Mutating a minibinder against a rubrerythrin domain

The binder covered a helical surface of a rubrerythrin diiron-binding domain-containing protein from Anaerocolumna, where exposed phenylalanines and isoleucines lay among asparagines, a serine and several charged side chains. The starting design, 67 residues long, touched this surface with all three of its helices. Nothing was measured in a lab: the structures and the outcomes were all computed predictions.

Target sequence: MKNTITDLLHKLLDLGYYLEKFYRHFRDNQDFALKNTAAILASEERKHIEIYRNIVKEVETKEEYPIEDELMGYVNYLLINMKQSLNNYGIITPGQLIAKAIDNENKQIFLLSQIIEMSSTAALPPYFHEILTFLLKEENNQLANLLPFNKLV

Starting binder: MAFFELLAYVESSDLSEEELEEIEEEFEEILEEFIEEYEEGDSSDFPAIIEEYSKSFAELLAEYKRR

Structure prediction before any mutation:
């Protein structure tokens, strides 16, 4: 059984749910500064999730295309590492949470860049390249939205 | 960024319990408006939205730094 473009996009969407859940945990904190910082970060991830959900819905109407095992394996490797990093016990300040969010965003940008690079040698439909390029642009926009929150620390 | 300056001020200030409740409520109102506009905005609007609400947080901070 072969993984498909749809399977890959579902994995990227799933990461968004993990990130939103991670930030939402800090919203339950009694610390005024930390919970309000987390509210901003959770909101960013909800926009991320909506973008990916709409793309998955669109792609599910299309003919399925297999993804090479090497590409999917590397994607899984990167995703596992990112999810494991979300168990960090050292975040106790808003600045630390923002720094973690920027790190998460940089890792998502790296992941998409690697998918683009590795998929350029495969016979994949042009719409997949268009989707990846769009998603990379959106992740860079999300990073840019976070940087002002970091520059004062 | 005025957001973090305001959070630090709330944590370290000599404000009364009543003043703390007031500044926290005002902060959360600004934040709710920011989040609503941020979530509904286009990516091209984000720099302007961020600048607008940074100014709002700065104004709130200035209001309470007077003694």
């Amino acid at each position: 059984m072969k993984n498909t473009i749809t399977d890959l996009l579902h994995k990227l969407l799933d990461l968004g749910y993990y990130l939103e859940k991670f930030y939402r945990h800090f919203r339950d904190n009694q610390d005024f500064a930390l919970k309000n910082t987390a509210a901003i970060l959770a909101s960013e991830e909800r926009k991320h999730i909506e973008i990916y959900r709409n793309i998955v819905k669109e792609v599910e109407t299309k003919e399925e295309y297999p993804i090479e095992d090497e590409l999917m394996g590397y994607v899984n490797y990167l995703l596992i590492n990112m999810k494991q990093s979300l168990n960090n016990y050292g975040i106790i300040t808003p600045g630390q949470l923002i720094a973690k969010a920027i790190d998460n965003e940089n890792k998502q940008i790296f992941l998409l860049s690697q998918i683009i690079e590795m998929s350029s040698t495969a016979a994949l439909p042009p719409y997949f390249h268009e989707i990846l390029t769009f998603l990379l642009k959106e992740e860079n926009n999300q990073l840019a939205n976070l940087l002002p929150f970091n520059k004062l620390v | 960024m005025a957001f973090f300056e305001l959070l630090a001020y709330v944590e370290s200030s000599d404000l009364s319990e009543e003043e703390l409740e007031e500044i926290e409520e005002e902060f959360e109102e600004i934040l709710e408006e920011f989040i609503e506009e941020y979530e509904e905005g286009d990516s091209s609007d984000f720099p302007a939205i961020i600048e607008e609400y940074s100014k709002s947080f700065a104004e709130l901070l200035a209001e309470y730094k007077r003694r």

Every mutation was in the binder. Each mutant was made from, and compared with, the best design so far, and was carried forward only if it ranked higher.

1. E39P ranked worse than the starting design. Binder Glu39, in helix 2, had hydrogen-bonded to target Ser43, formed a salt bridge with Arg46 and made a backbone hydrogen bond with Lys47. The mutant could not be placed reliably. Proline lacks both the carboxylate and the amide hydrogen that a helix uses, so lost polar contacts and distortion were both plausible causes.

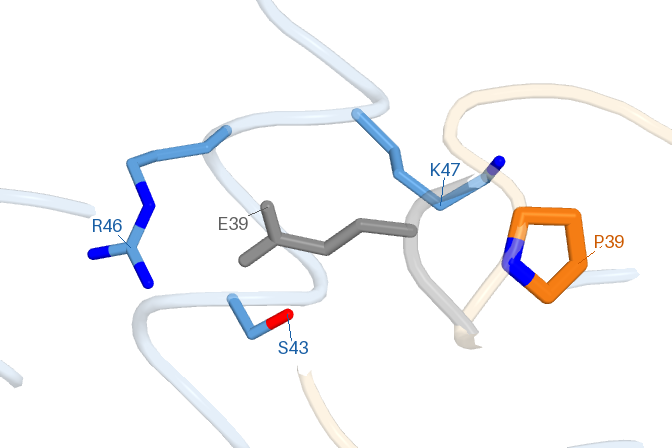
E39P laid onto the earlier pose, with the old side chain gray, the new one orange, and target Ser43, Arg46 and Lys47 blue. These views use one predicted model apiece and draw its polar contacts as dashes; some don't hold up in repeat predictions, and the text doesn't count them.

2. L7H + E39W scored below the starting design. Binder Leu7, in helix 1, had rested against target Phe32, Ala33 and Pro94. Histidine brought polarity to that nonpolar patch, while tryptophan removed the charge that paired with target Arg46. No dependable pose emerged, and the two effects could not be separated.

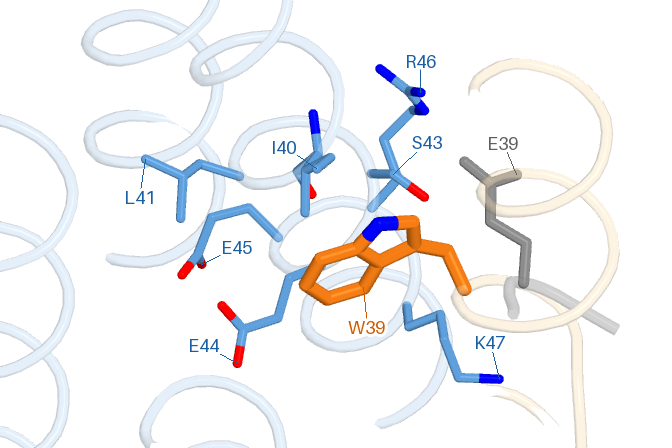
E39W superimposed on the earlier pose, near target Ile40, Ser43, Glu44, Arg46 and Lys47.

3. L7I ranked level with the starting design and was not kept. Isoleucine retained target Phe32 and Ala33 but no longer reached Pro94, and some packing elsewhere, against target Asn145, Pro148 and Phe149, also lapsed. The exact shape of this aliphatic side chain seemed to matter little.

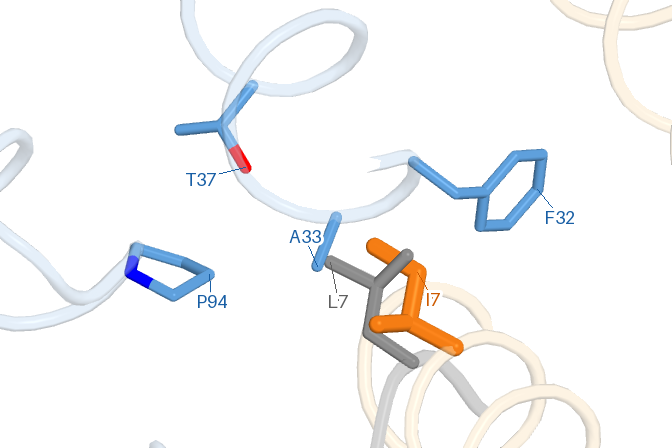
L7I beside target Phe32, Ala33, Thr37 and Pro94.

4. E39K was computed to be unfavorable. It put a positive charge where glutamate had paired with target Arg46, next to Lys47. Repulsion in place of a salt bridge was a reasonable explanation, although the pose was too uncertain to show it.

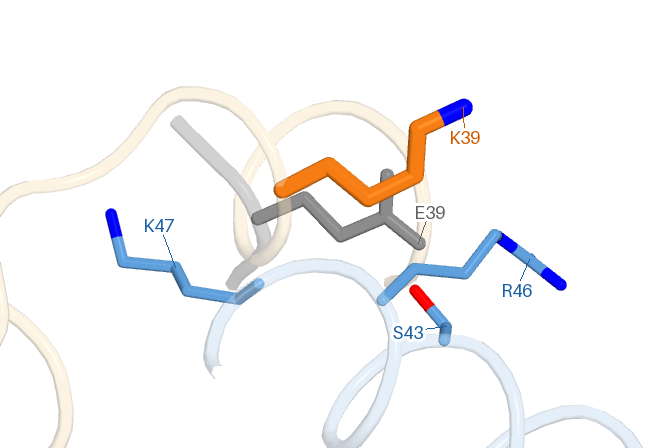
E39K with target Ser43, Arg46 and Lys47.

5. G41Y came out behind in the prediction. Binder Gly41, in the loop after helix 2, had made a backbone hydrogen bond with target Lys47. Glycine allows turns that other residues adopt poorly, so tyrosine may have strained or crowded the loop. Its own contacts could not be assigned.

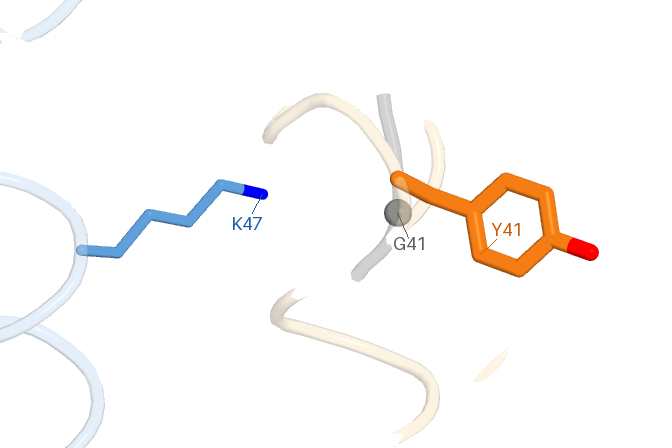
G41Y next to target Lys47.

6. F4L + E28D ranked lower. Binder Phe4 had lain against target Pro94, Ile98 and Phe149, while binder Glu28 had touched target Phe32 and formed a salt bridge with Lys35. Both replacements were chemically conservative but smaller, which suggested a loss of reach. The pose was unreliable, and neither mutation could be singled out.

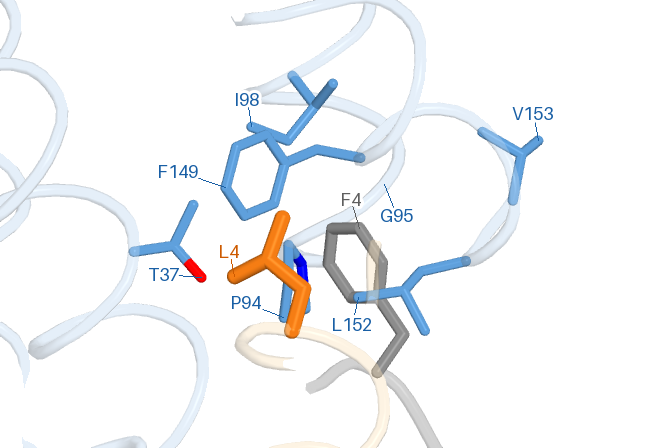
F4L among target Thr37, Pro94, Ile98 and Phe149.

7. L31P scored below the starting design. Binder Leu31 had packed against target Asn36 and Ile40 from the middle of helix 2. No trustworthy pose was obtained, but proline there probably both reduced the packing and disturbed a helix that carried much of the interface.

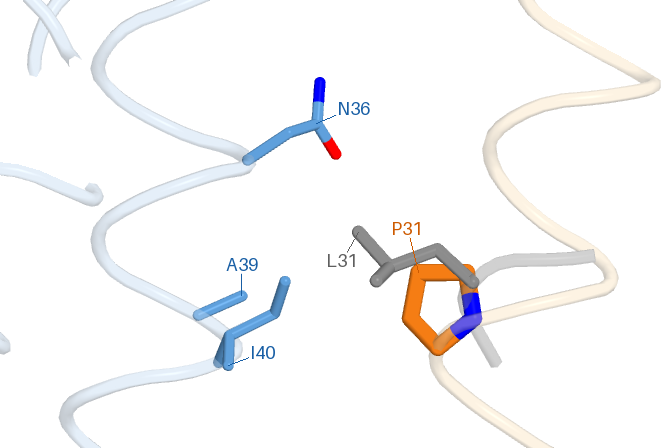
L31P laid onto the earlier pose, facing target Asn36, Ala39 and Ile40.

8. F3Y ranked about the same, and phenylalanine stayed. Binder Phe3 had contacted target Ile40 and Phe149. Tyrosine preserved the aromatic ring, which may explain the tolerance, but the uncertain placement of this mutant left the role of its hydroxyl unknown.

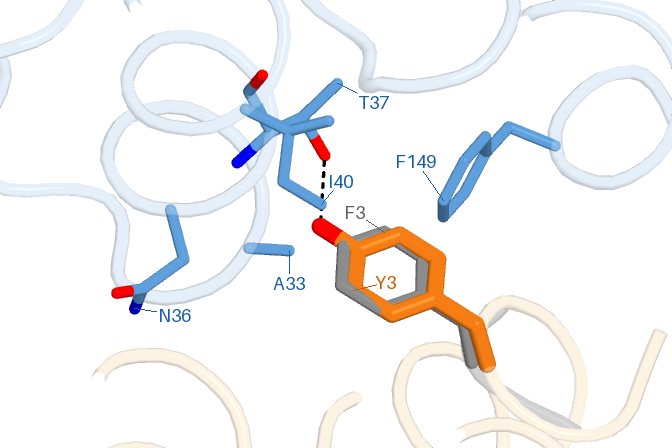
F3Y near target Asn36, Thr37, Ile40 and Phe149.

9. E39S ranked worse. Serine can form hydrogen bonds, but it is short and neutral and could not replace the salt bridge to target Arg46. The pose was again unresolved. With proline, lysine and serine each unfavorable alone, the simplest shared explanation was loss of the glutamate's charge and reach.

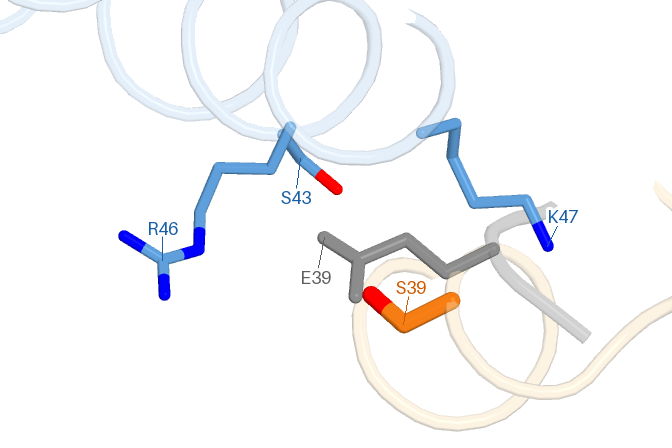
E39S alongside target Ser43, Arg46 and Lys47.

10. E39S + G41W was computed to be unfavorable. It removed the acid facing target Arg46 and put a bulky ring on the loop position that had bonded to target Lys47, leaving no well-defined pose. Since E39S had ranked worse alone, all that could be said of tryptophan was that it did not rescue the loss.

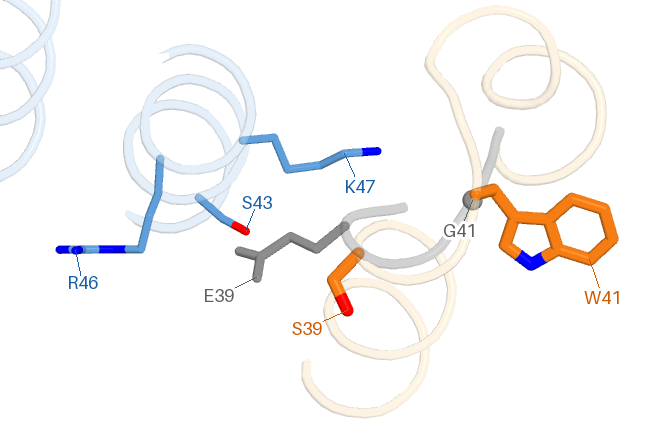
E39S + G41W with target Ser43, Arg46 and Lys47.

11. A2N ranked better and became the best design so far. Binder Ala2, in the N-terminal loop, had made no consistent contact, whereas asparagine lay against target Phe149. The binder shifted: its Phe4 gained target Ile40, and its Glu11 packed against target Phe32 and hydrogen-bonded to that residue's backbone. Binder Met1 lost target Pro148 and Phe149, and binder Phe3 also lost Phe149. The benefit may have come from this resettling as much as from the new contact.

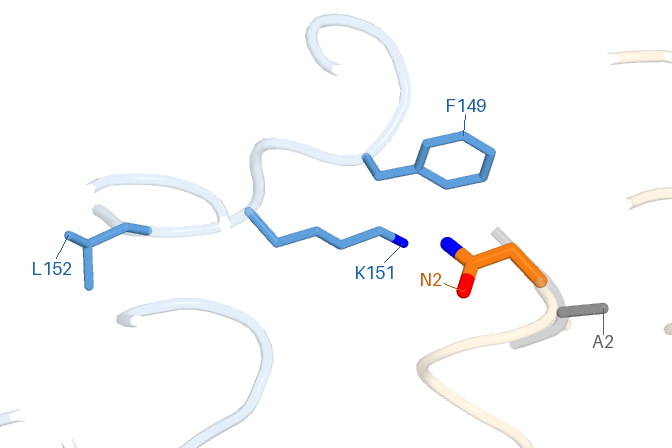
A2N beside target Phe149, Lys151 and Leu152.

12. F46E scored far below the A2N design. In the shifted pose, binder Phe46 in helix 3 had covered target Ile40, Asn145 and Phe149. The mutant had no reliable placement. A carboxylate is costly to bury and was presumably a poor substitute for a ring on this largely hydrophobic patch.

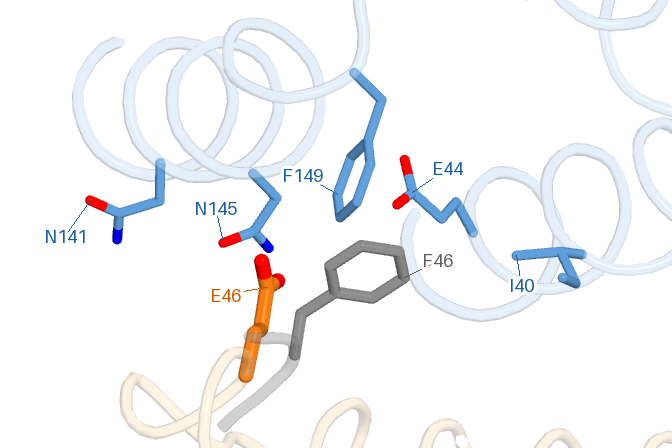
F46E overlaid on the earlier pose, with target Ile40, Glu44, Asn145 and Phe149.

13. N2S came out behind. The asparagine's contact with target Phe149 disappeared, and serine found no lasting partner. Like the original alanine, it was probably too short to reach the ring, so Asn2 stayed in the binder.

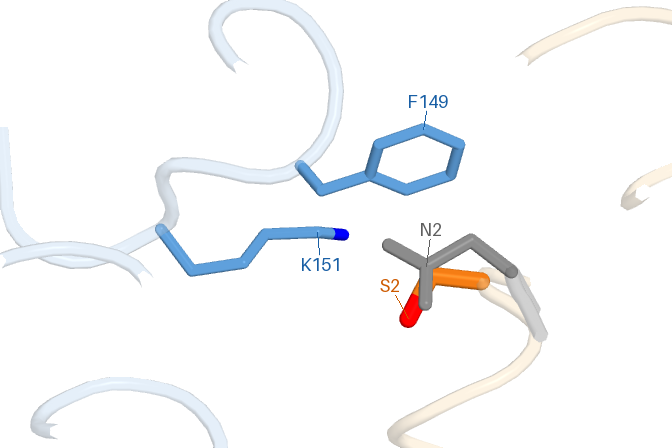
N2S near target Phe149 and Lys151.

14. E24K ranked far higher and was carried forward with A2N. Both glutamate and lysine at this helix 2 position leaned on target Phe32. Elsewhere, binder Glu5 gained packing with target Leu152 and binder Glu28 a hydrogen bond to target Asn36, while binder Glu11 lost its contacts with target Phe32. Lysine's long chain and positive charge can suit an aromatic ring, and it may also have eased repulsion within a very acidic helix. The contacts alone did not explain so large a gain.

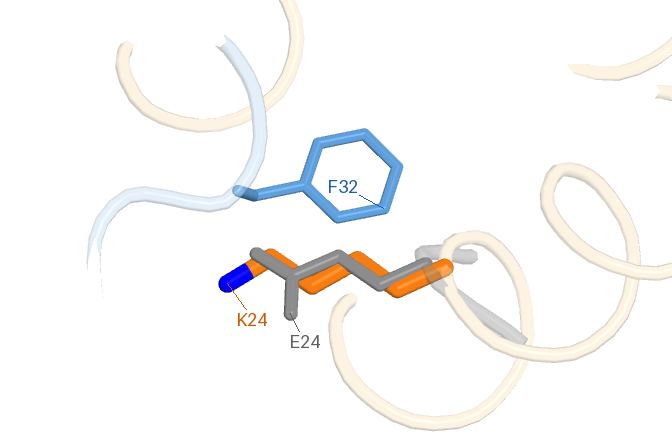
E24K against target Phe32.

15. S43W + F46I ranked far worse than the best design so far. Binder Ser43, in helix 3, had made a backbone hydrogen bond with target Asn145; tryptophan instead touched target Ile51 and hydrogen-bonded to Glu138. Isoleucine at binder position 46 met target Lys47, giving up Ile40, Asn145 and Phe149. Leaving that patch was a likely cost, given F46E, but the tryptophan could have contributed too.

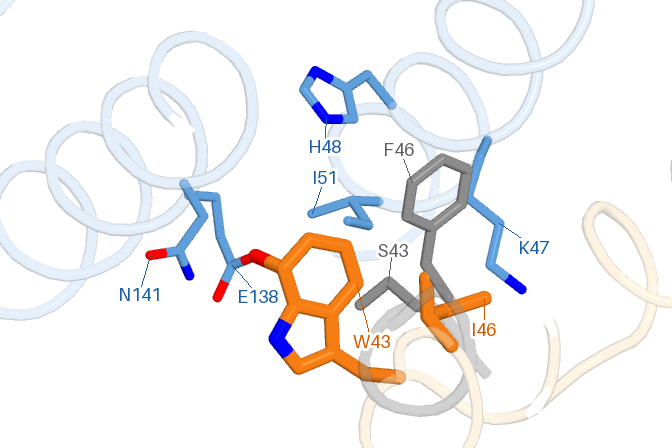
S43W + F46I with the old binder laid onto the new pose, near target Lys47, Ile51 and Glu138.

16. A48E + I50M scored above the best design so far, and both helix 3 mutations were kept. Binder position 48 had no persistent target contact before or after, while methionine packed against target Phe149 as isoleucine had. Binder Glu11 regained its packing with target Phe32, but binder Glu28 lost its bond to target Asn36, and binder Asp42 approached the like-charged target Glu138. Flexible methionine may have fitted the ring better, or glutamate may have suited the helix surface; neither was tested alone.

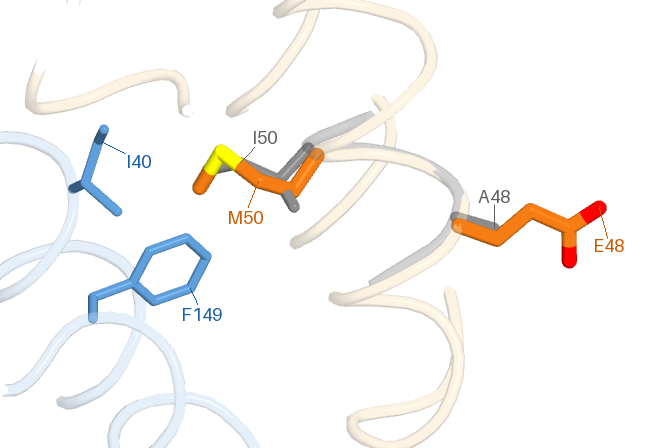
A48E + I50M with target Ile40 and Phe149.

17. A8F was computed to be unfavorable. Binder Ala8, in helix 1, had only grazed target Ala33, and phenylalanine formed no stable contact at all. The larger side chain apparently added hydrophobic bulk without a partner, though the contacts gave no clear cause for the drop.

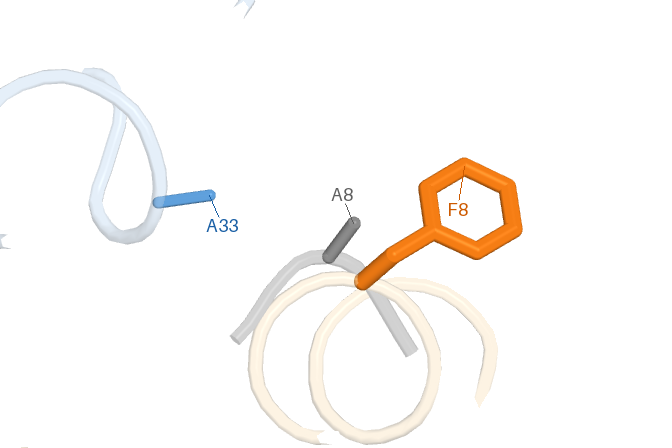
A8F near target Ala33.

18. F46K came out far behind in the prediction. Lysine kept none of the ring's contacts with target Ile40, Asn145 and Phe149, and the binder moved. Its Asn2 lost target Phe149, its Phe34 lost target Ile40, and its Glu11 slid from target Phe32 to Ala33. Since either charge was strongly unfavorable here, as was the mutant containing isoleucine, loss of the aromatic ring was the likeliest common cause.

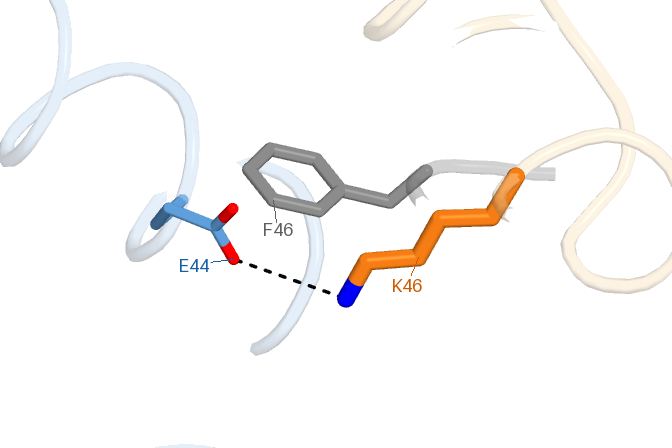
F46K and target Glu44, with the old binder superimposed on the new pose.

19. L7A scored about even with the best design so far and was not adopted. Alanine still touched target Phe32 and Ala33 but lost Asn36, while binder Tyr38 gained packing against target Ser43. Together with L7I, this suggested that position 7 needed little nonpolar bulk.

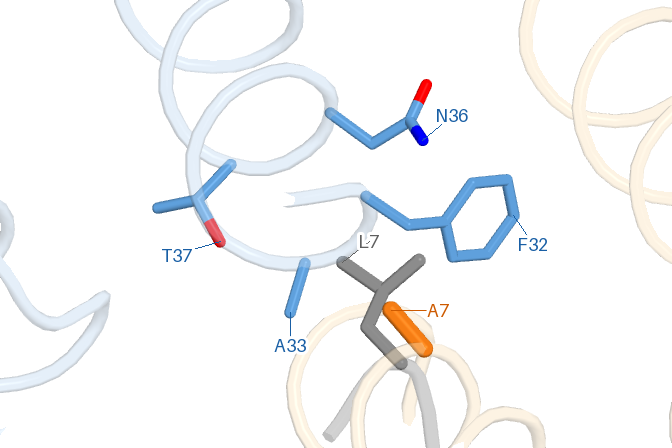
L7A beside target Phe32, Ala33, Asn36 and Thr37.

The best design overall was A2N + E24K + A48E + I50M. It ranked far above the starting design, and its interface was predicted with confidence.

Final binder: MNFFELLAYVESSDLSEEELEEIKEEFEEILEEFIEEYEEGDSSDFPEIMEEYSKSFAELLAEYKRR

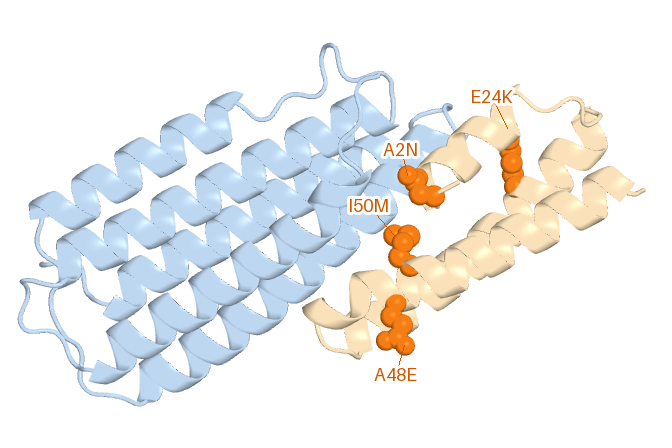
The final complex, with the target pale blue, the binder pale orange and the side chains changed from the start as orange spheres.

The predictions favored a binder that covered target Ile40 and Phe149 with hydrophobic side chains. Binder Phe46 had the strongest evidence, and it was accompanied by Phe3, Phe4, Leu31, Phe34 and Met50, with Asn2 preferred to smaller residues at the edge. A second cluster surrounded target Phe32, using binder Leu7, Val10, Glu11, Lys24, Phe27 and Glu28. There, lysine was strongly favored over glutamate at position 24, while position 7 accepted aliphatic side chains of different sizes.

On the polar part of the surface, the predictions favored binder Glu39 facing target Ser43 and Arg46, and glycine at binder position 41 beside target Lys47. Binder Glu28 also paired with target Lys35, and binder Tyr38 hydrogen-bonded to target Glu44, though neither was tested alone. The changes to avoid, by these predictions, were a charge in place of binder Phe46, loss of the acid at position 39, proline in helix 2, and large aromatic side chains at positions 8 and 41.